The target is an EF-hand domain-containing protein from Osteoglossocephalai: MPSNQNIQGGKAFGLLKDQQREKLEEINKEYLEDQKYSDEEDLAEKLDSFKNKYAEFDLNDQGEIDMMGLKRMMEKLGVPKTHLEMKKMISEVTGGSSDTINYRDFVKMMLGKRSAVLKLVMMFEDKANGASCKPDGPPPKRDIASLP

The starting nanobody, numbered sequentially along its chain: EVQLVESGGGLVQPGGSLRLSCAASGRTSILNYMAWFRQAPGQEREFVAGIILNVGITLYADSVRGRFTNSRDNSKNTLYLQMNSLRAEDTAVYYCAAALFVFAGLIPHPGAMDYWGQGTLVTVSS

Computed backbone of the complex, before any changes:
């Protein structure tokens, strides 16, 4: 018969997961009450989607995405990355200040989309060897500038 | 709860043109990225073209650059792929896909997409 440790470990893991989700919901509530984000279109729906997306990663004991959690997600998606590539991905989101992605960093990236989108643009535009001096098409910048 | 529906596929001769459409409905405001992928028989899905929705920047696979144009309706609910100078190797099922977000290193990978359409067949044959 299975050991008592396996049964007890399963319950402790489930409680940790519940606590992590509750913390994410508390953080979402803070964003919904923050006047800085009052002009974000469909903020409640966006935040719910960000919470669910973030929770698809294997979070560490602190409720954050670390190198192992990122590695497992890349393998699940069928796009394994080297350690160096994943370190760059974490740095892209955190600005280089942390080895883990916390939920607030994740929300900032998702609402602003600046760090990931800008790096993507730079990756593809570098091939064109051109100055990207065509700002006529973008929507008004005030919403992007008002995001954290 | 985002739904993507492609249309515009068909049979066309080499050198011809087609315009594909992808109508998005549901909770589309949560999307950051939309793209076209294609899958030829016996092959995996490959990236064709993408658009970063908030800034309107379009991206292309090298194999289609200069021949295909990705654009969208100002209402931002419909994505178009204008395909010109079609070749036999462009024969595939074309899929519309969308994502809440995408890391820069994952943009060409189908595994990074959150939503998929059903596909529309394009056949280039004389």
């Amino acid at each position: 018969m299975p050991s008592n440790q396996n049964i007890q470990g399963g319950k402790a893991f489930g409680l940790l997961k519940d606590q992590q989700r509750e913390k994410l919901e508390e953080i979402n509530k803070e964003y919904l009450e923050d006047q800085k984000y009052s002009d974000e279109e469909d903020l409640a729906e966006k935040l719910d989607s960000f919470k669910n997306k973030y929770a698809e990663f294997d979070l560490n004991d602190q409720g954050e995405i670390d190198m192992m959690g990122l590695k497992r997600m890349m393998e699940k998606l069928g796009v394994p990355k080297t350690h160096l590539e994943m370190k760059k991905m974490i740095s892209e989101v955190t600005g280089g200040s942390s080895d883990t992605i916390n939920y607030r960093d994740f929300v900032k990236m998702m609402l602003g989309k600046r760090s990931a989108v800008l790096k993507l643009v730079m990756m593809f535009e570098d091939k064109a060897n051109g100055a990207s001096c065509k700002p006529d098409g973008p929507p008004p910048k005030r919403d992007i500038a008002s995001l954290p | 709860e985002v739904q993507l529906v492609e249309s515009g596929g068909g049979l066309v001769q080499p050198g011809g043109s087609l315009r594909l459409s992808c109508a998005a409905s549901g909770r589309t405001s949560i999307l950051n990225y939309m793209a076209w992928f294609r899958q030829a028989p016996g092959q995996e899905r490959e990236f064709v073209a993408g658009i970063i929705l908030n800034v309107g920047i379009t991206l292309y696979a090298d194999s289609v650059r200069g021949r295909f144009t990705n654009s969208r309706d100002n209402s931002k609910n419909t994505l178009y792929l204008q395909m010109n100078s079609l070749r036999a190797e462009d024969t595939a099922v074309y899929y519309c896909a969308a994502a809440l977000f995408v890391f820069a290193g994952l943009i060409p990978h189908p595994g990074a997409m959150d939503y998929w359409g059903q596909g529309t067949l394009v056949t280039v044959s004389s």

All structures and outcomes here come from computational prediction and may not match real binding.

What do the binder swaps Ile30Asn and Asn54Gln do? Ile30 in CDR1 rests against target Lys46, while Asn54 in CDR2 has no consistent partner. Predicted binding is weaker, so the starting design remains the incumbent. The variant cannot be placed reliably, and either swap could be responsible.

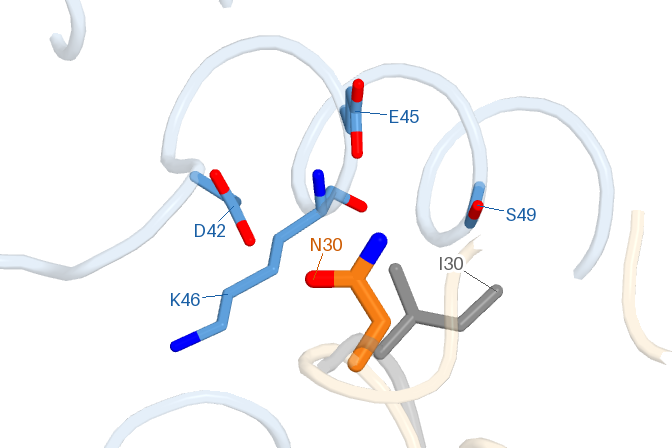
Ile30Asn overlaid on the earlier pose, with the old side chain gray, the new one orange and target Asp42, Glu45, Lys46 and Ser49 blue. These views use one predicted model apiece and draw its polar contacts as dashes; the discussion ignores those that don't recur across predictions.

How does the binder fare with Leu59Arg and Leu100Pro? Leu59 in CDR2 makes no lasting contact, and Leu100 in CDR3 touches target Ser49. The modelled interaction gets weaker, and both are dropped. No clear pose emerges, though proline may restrict the CDR3 backbone.

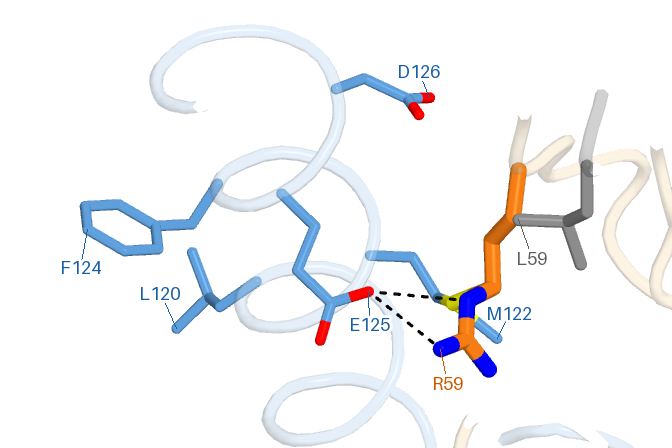
Leu59Arg with target Met122, Phe124 and Glu125.

What about Ile30Thr with Ala104Leu? Binder Ile30 meets target Lys46, and Ala104 in CDR3 meets target Leu120. The variant is predicted to bind more tightly and becomes the incumbent. In a shifted pose, Thr30 keeps its contact, while Leu104 reaches target Leu118, Met122 and Glu92, also making a backbone hydrogen bond with that glutamate. The added hydrophobic contact is a plausible cause, although neither swap is tested alone.

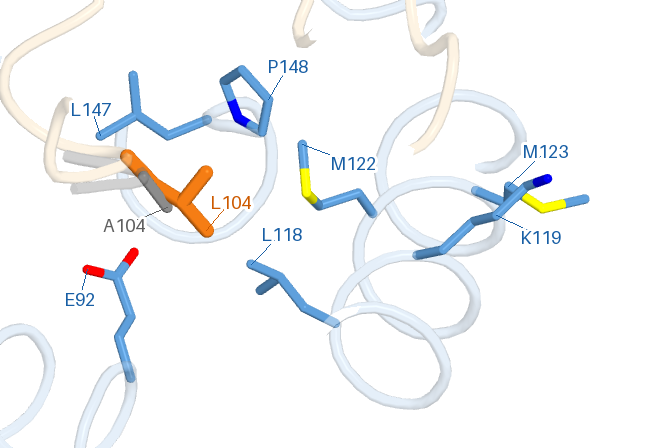
Ala104Leu with target Glu92, Leu118 and Met122.

What follows from Asn32Phe and Asn54Leu? Binder Asn32 in CDR1 hydrogen-bonds to the backbone of target Met110, and Asn54 grazes target Gly112 and Ser115. Predicted affinity is higher, and both are carried forward. Phe32 now lies against Met110 and Leu54 against Gly112, suggesting that this patch suits nonpolar side chains. The pose also moves: binder Arg27 gains a salt bridge to target Glu45, Phe101 reaches target Lys53, and Leu100 trades target Ser49 for Lys53.

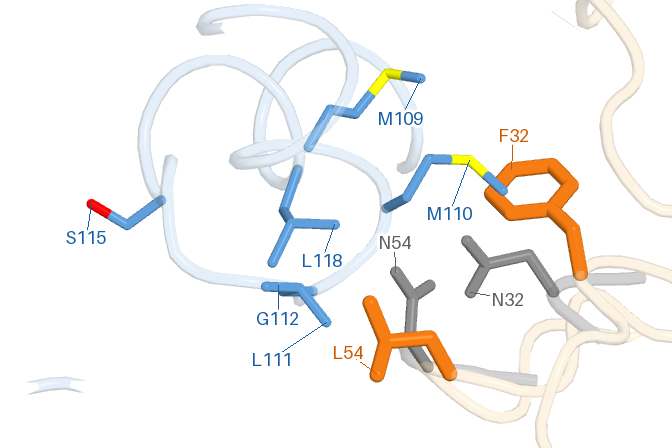
Asn32Phe and Asn54Leu with target Met110, Gly112 and Ser115.

Next, what of Leu100Asp and Gly105Leu in CDR3? Leu100 leans on target Lys53, and Gly105 makes a backbone hydrogen bond to target Lys81. The modelled interaction gets stronger, giving a new incumbent. After another shift, Asp100 only brushes target Ser49, Lys53 and Met110, while Leu105 settles against target Glu85 and Met89. Leucine may fill space that glycine leaves empty, but the trial cannot separate the swaps.

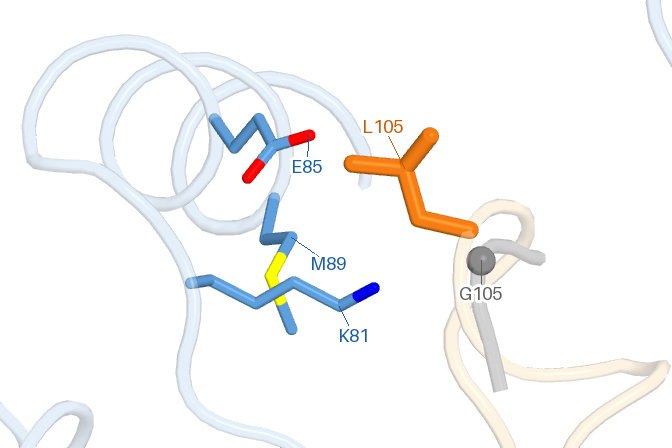
Gly105Leu with target Lys81, Glu85 and Met89.

How do Ile57Asn and Leu106Tyr turn out? Binder Ile57 in CDR2 touches target Val121, and Leu106 in CDR3 sits among target Met74, Val79 and Met89. The pair is predicted to diminish binding sharply and is discarded. No dependable pose results; both swaps bring polar groups to greasy surfaces, and tyrosine adds bulk.

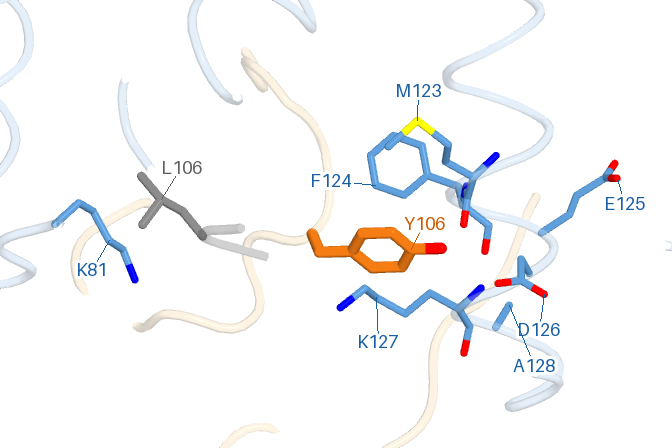
Leu106Tyr overlaid on the earlier pose, with target Lys81, Met123 and Phe124.

What does Leu31Ile do on its own? This CDR1 leucine has no regular contact with the target. Predicted binding is much weaker, so Leu31 stays. The pose shifts, yet isoleucine finds no partner either, and contacts do not explain the loss. Branching next to the backbone might alter the loop's shape.

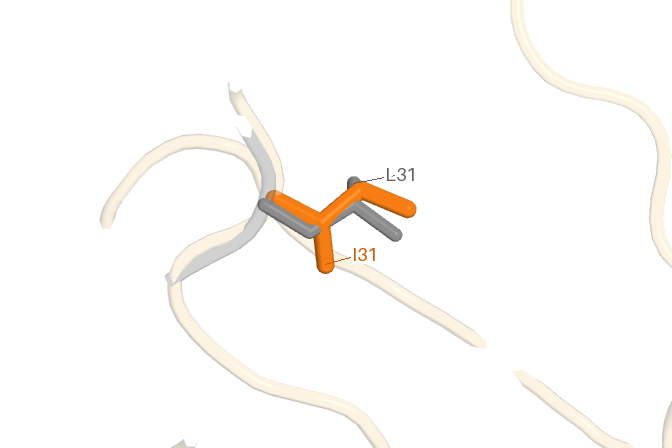
Leu31Ile with the old binder overlaid on the new pose and no target residue near enough to draw.

What happens with Thr30Lys and Ile107Arg? Binder Thr30 now touches target Glu45 and Ser49, and Ile107 in CDR3 lies against target Phe124. Predicted affinity is far lower, and the incumbent stands. With the pose uncertain, one can only infer that long, charged side chains may fit poorly where compact ones sit.

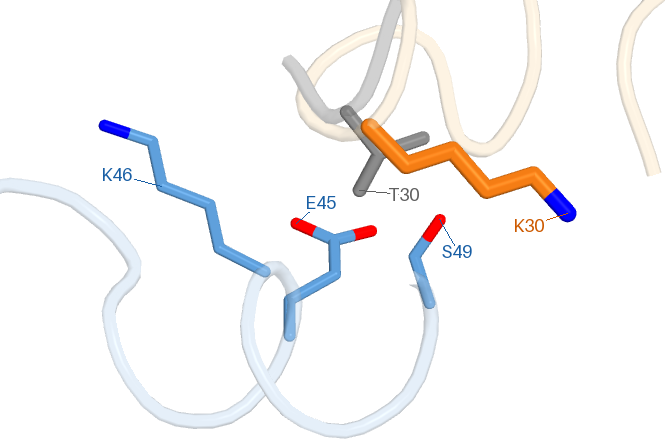
Thr30Lys overlaid on the earlier pose, with target Glu45, Lys46 and Ser49.

Where do Leu104Ile and Leu105Phe lead? Binder Leu104 touches target Glu92 and hydrogen-bonds to it through the backbone, while Leu105 contacts target Glu85 and Met89. This variant is predicted to bind much more weakly and is set aside. Its placement is unresolved, but since both positions stay hydrophobic, shape may be the issue.

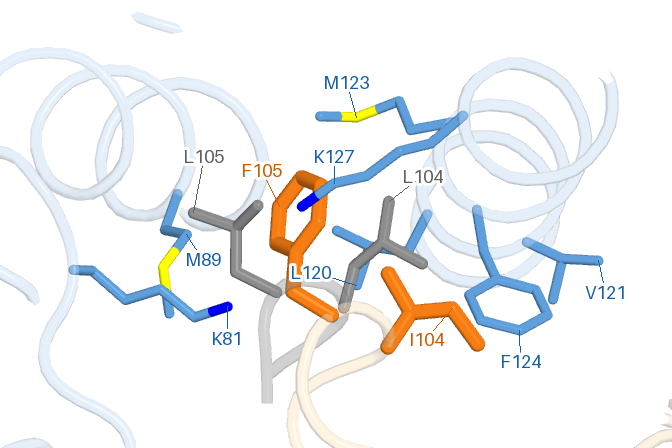
Leu104Ile and Leu105Phe with target Lys81, Met89 and Val121.

What comes of Phe101Leu with Phe103Asn in CDR3? Binder Phe101 nestles against target Lys53, Phe106, Met109 and Met110, and binder Phe103 against target Phe57, Leu70, Met89 and Ile101. The modelled interaction gets far weaker, and both phenylalanines are retained. No convincing pose appears, probably because smaller side chains, one of them polar, leave these hydrophobic sites underfilled.

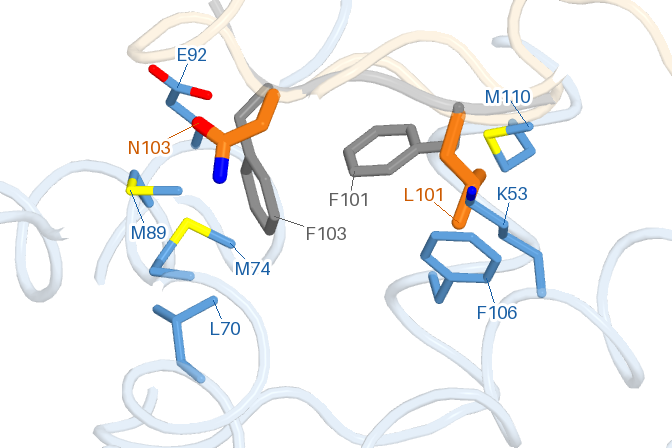
Phe101Leu and Phe103Asn overlaid on the earlier pose, with target Lys53, Leu70, Met89, Phe106 and Met110.

What is the effect of Leu59Ala alone? In the incumbent, binder Leu59 has come to rest on target Phe124. The swap is predicted to diminish binding greatly and is not kept. The binder loses a well-defined position, suggesting that a methyl group cannot supply leucine's hydrophobic contact.

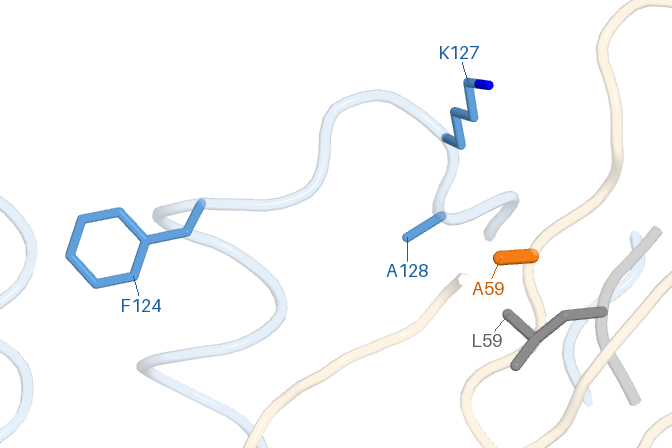
Leu59Ala with target Phe124, Lys127 and Ala128.

How about Ile57Val with Phe101Trp? Binder Ile57 contacts target Val121, and binder Phe101 occupies the site lined by target Lys53, Phe106, Met109 and Met110. Predicted binding is much weaker, leaving the incumbent in place. The pose is unreliable; valine may fall short, or tryptophan may crowd a site that suits phenylalanine.

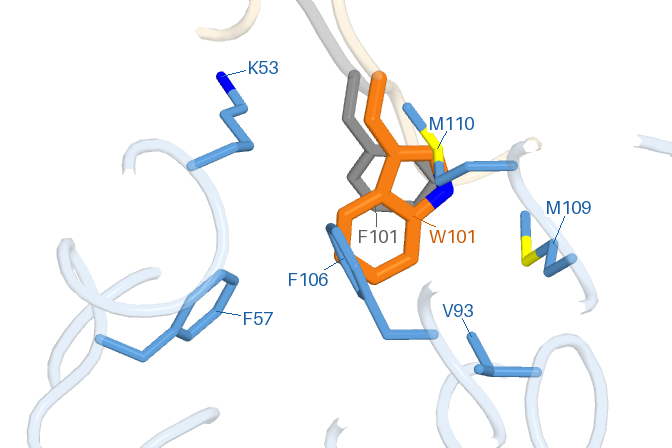
Phe101Trp with target Lys53, Phe106, Met109 and Met110.

What do Phe103Met and Leu104Ile bring? Binder Phe103 sits among target Phe57, Leu70, Met89 and Ile101, and Leu104 meets target Glu92. Predicted affinity is much lower, and neither is adopted. There is no trustworthy pose to inspect. Flexible methionine may be a poor substitute for a flat ring, though Leu104Ile, shared with an earlier losing pair, is also suspect.

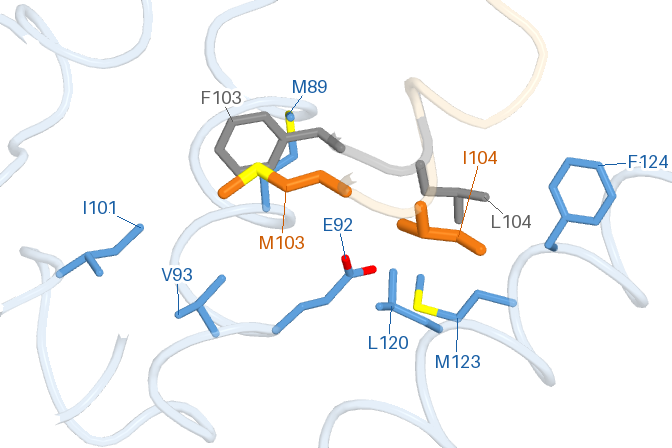
Phe103Met and Leu104Ile with target Met89, Glu92 and Ile101.

What does Pro108Asp change? This CDR3 proline has no stable contact with the target. The swap is predicted to boost binding, and the variant takes over as incumbent. Asp108 forms a salt bridge with target Lys127. As the only swap it earns the credit, probably through that charge pair, though a freer backbone could also help.

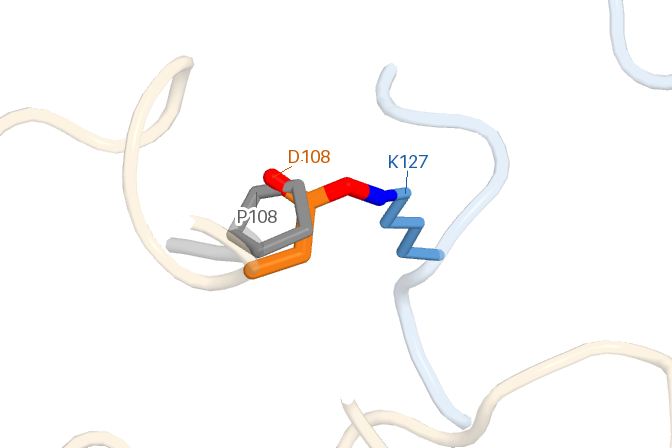
Pro108Asp with target Lys127.

How does the design respond to Ile52Met and Asp114Glu? Binder Ile52 in CDR2 touches target Met122, while Asp114 in CDR3 forms a salt bridge with target Lys53, close to the like-charged target Glu56. The modelled interaction gets much weaker, and both are rejected. Glu114 keeps the same neighbours, and the shifted pose gives binder Arg27 a salt bridge to target Glu45. Met52, however, has no steady contact, which may account for some of the loss.

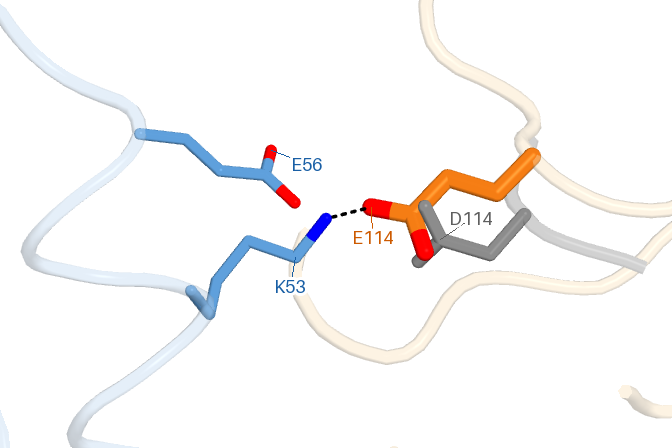
Asp114Glu with target Lys53 and Glu56.

And if Asp114Glu is paired with Arg27Asn? Binder Asp114 pairs with target Lys53, and Arg27 in CDR1 both forms a salt bridge with target Asp48 and hydrogen-bonds to the backbone of target Glu45. The variant is predicted to bind far more weakly, so the incumbent holds. Its pose is undetermined. Asparagine lacks arginine's reach and charge, but the longer glutamate could also contribute.

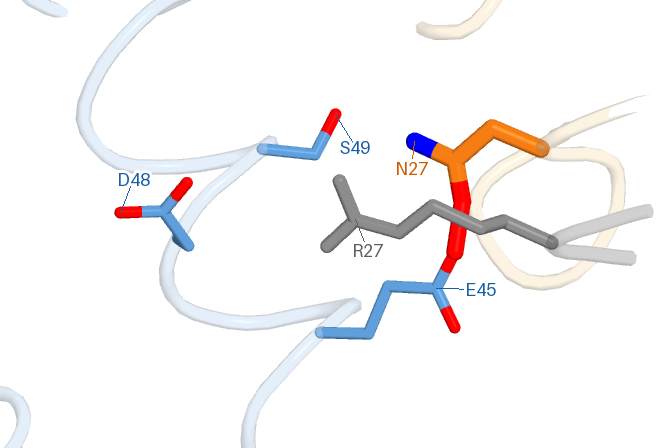
Arg27Asn with target Glu45, Asp48 and Ser49.

What results from Arg27Pro and Phe32Leu? Binder Arg27 engages target Glu45 and Asp48, and Phe32 covers target Met110. Predicted affinity is far lower, and neither swap is kept. As the pose shifts, Pro27 finds no partner and Leu32 merely skims Met110. Binder Ser29 also loses target Asp42, and Leu104 loses target Val121. Loosening two CDR1 holds at once likely unsettles the wider interface.

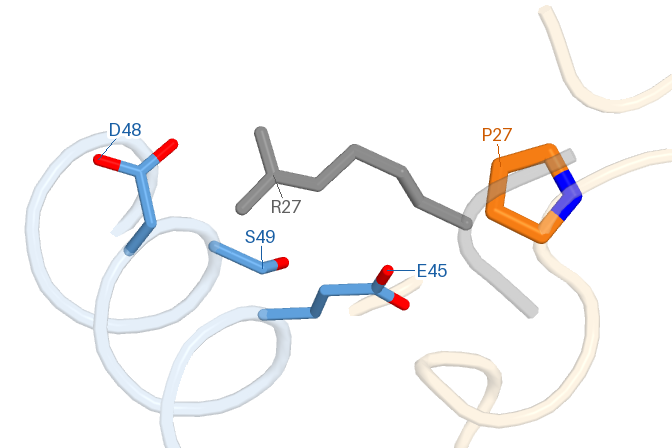
Arg27Pro with target Glu45, Asp48 and Ser49.

The best design overall carries Ile30Thr, Asn32Phe, Asn54Leu, Leu100Asp, Ala104Leu, Gly105Leu and Pro108Asp. Its interface is confidently modelled, and its predicted binding is far stronger than the starting design's.

Its sequence is: EVQLVESGGGLVQPGGSLRLSCAASGRTSTLFYMAWFRQAPGQEREFVAGIILLVGITLYADSVRGRFTNSRDNSKNTLYLQMNSLRAEDTAVYYCAAADFVFLLLIDHPGAMDYWGQGTLVTVSS

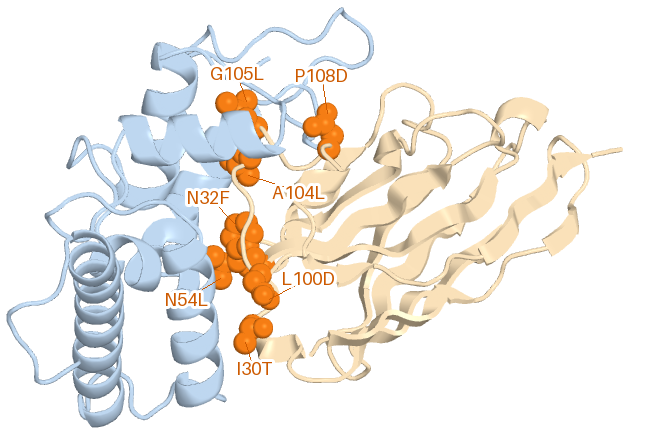
The final complex, with the target pale blue, the binder pale orange and side chains that differ from the start as orange spheres.

What does this target want from a binder? The predictions favor a hydrophobic CDR3 core, with phenylalanines at binder positions 101 and 103 and leucines at 104 to 106, set against the target's methionine-rich surface. They favor support from binder Phe32 on target Met110, Leu54 on target Gly112, and Ile52, Ile57 and Leu59 around target Met122. Elsewhere they favor a compact Thr30, an unchanged Leu31 and three charge pairs: binder Arg27 with target Asp48, Asp108 with target Lys127, and Asp114 with target Lys53.

They disfavor shrinking the hydrophobic anchors, making them polar, enlarging the core to tyrosine or tryptophan, or removing the charge at binder position 27. Most of that evidence comes from paired swaps, but even conservative changes can carry a large predicted cost, so shape seems to matter as much as chemical class.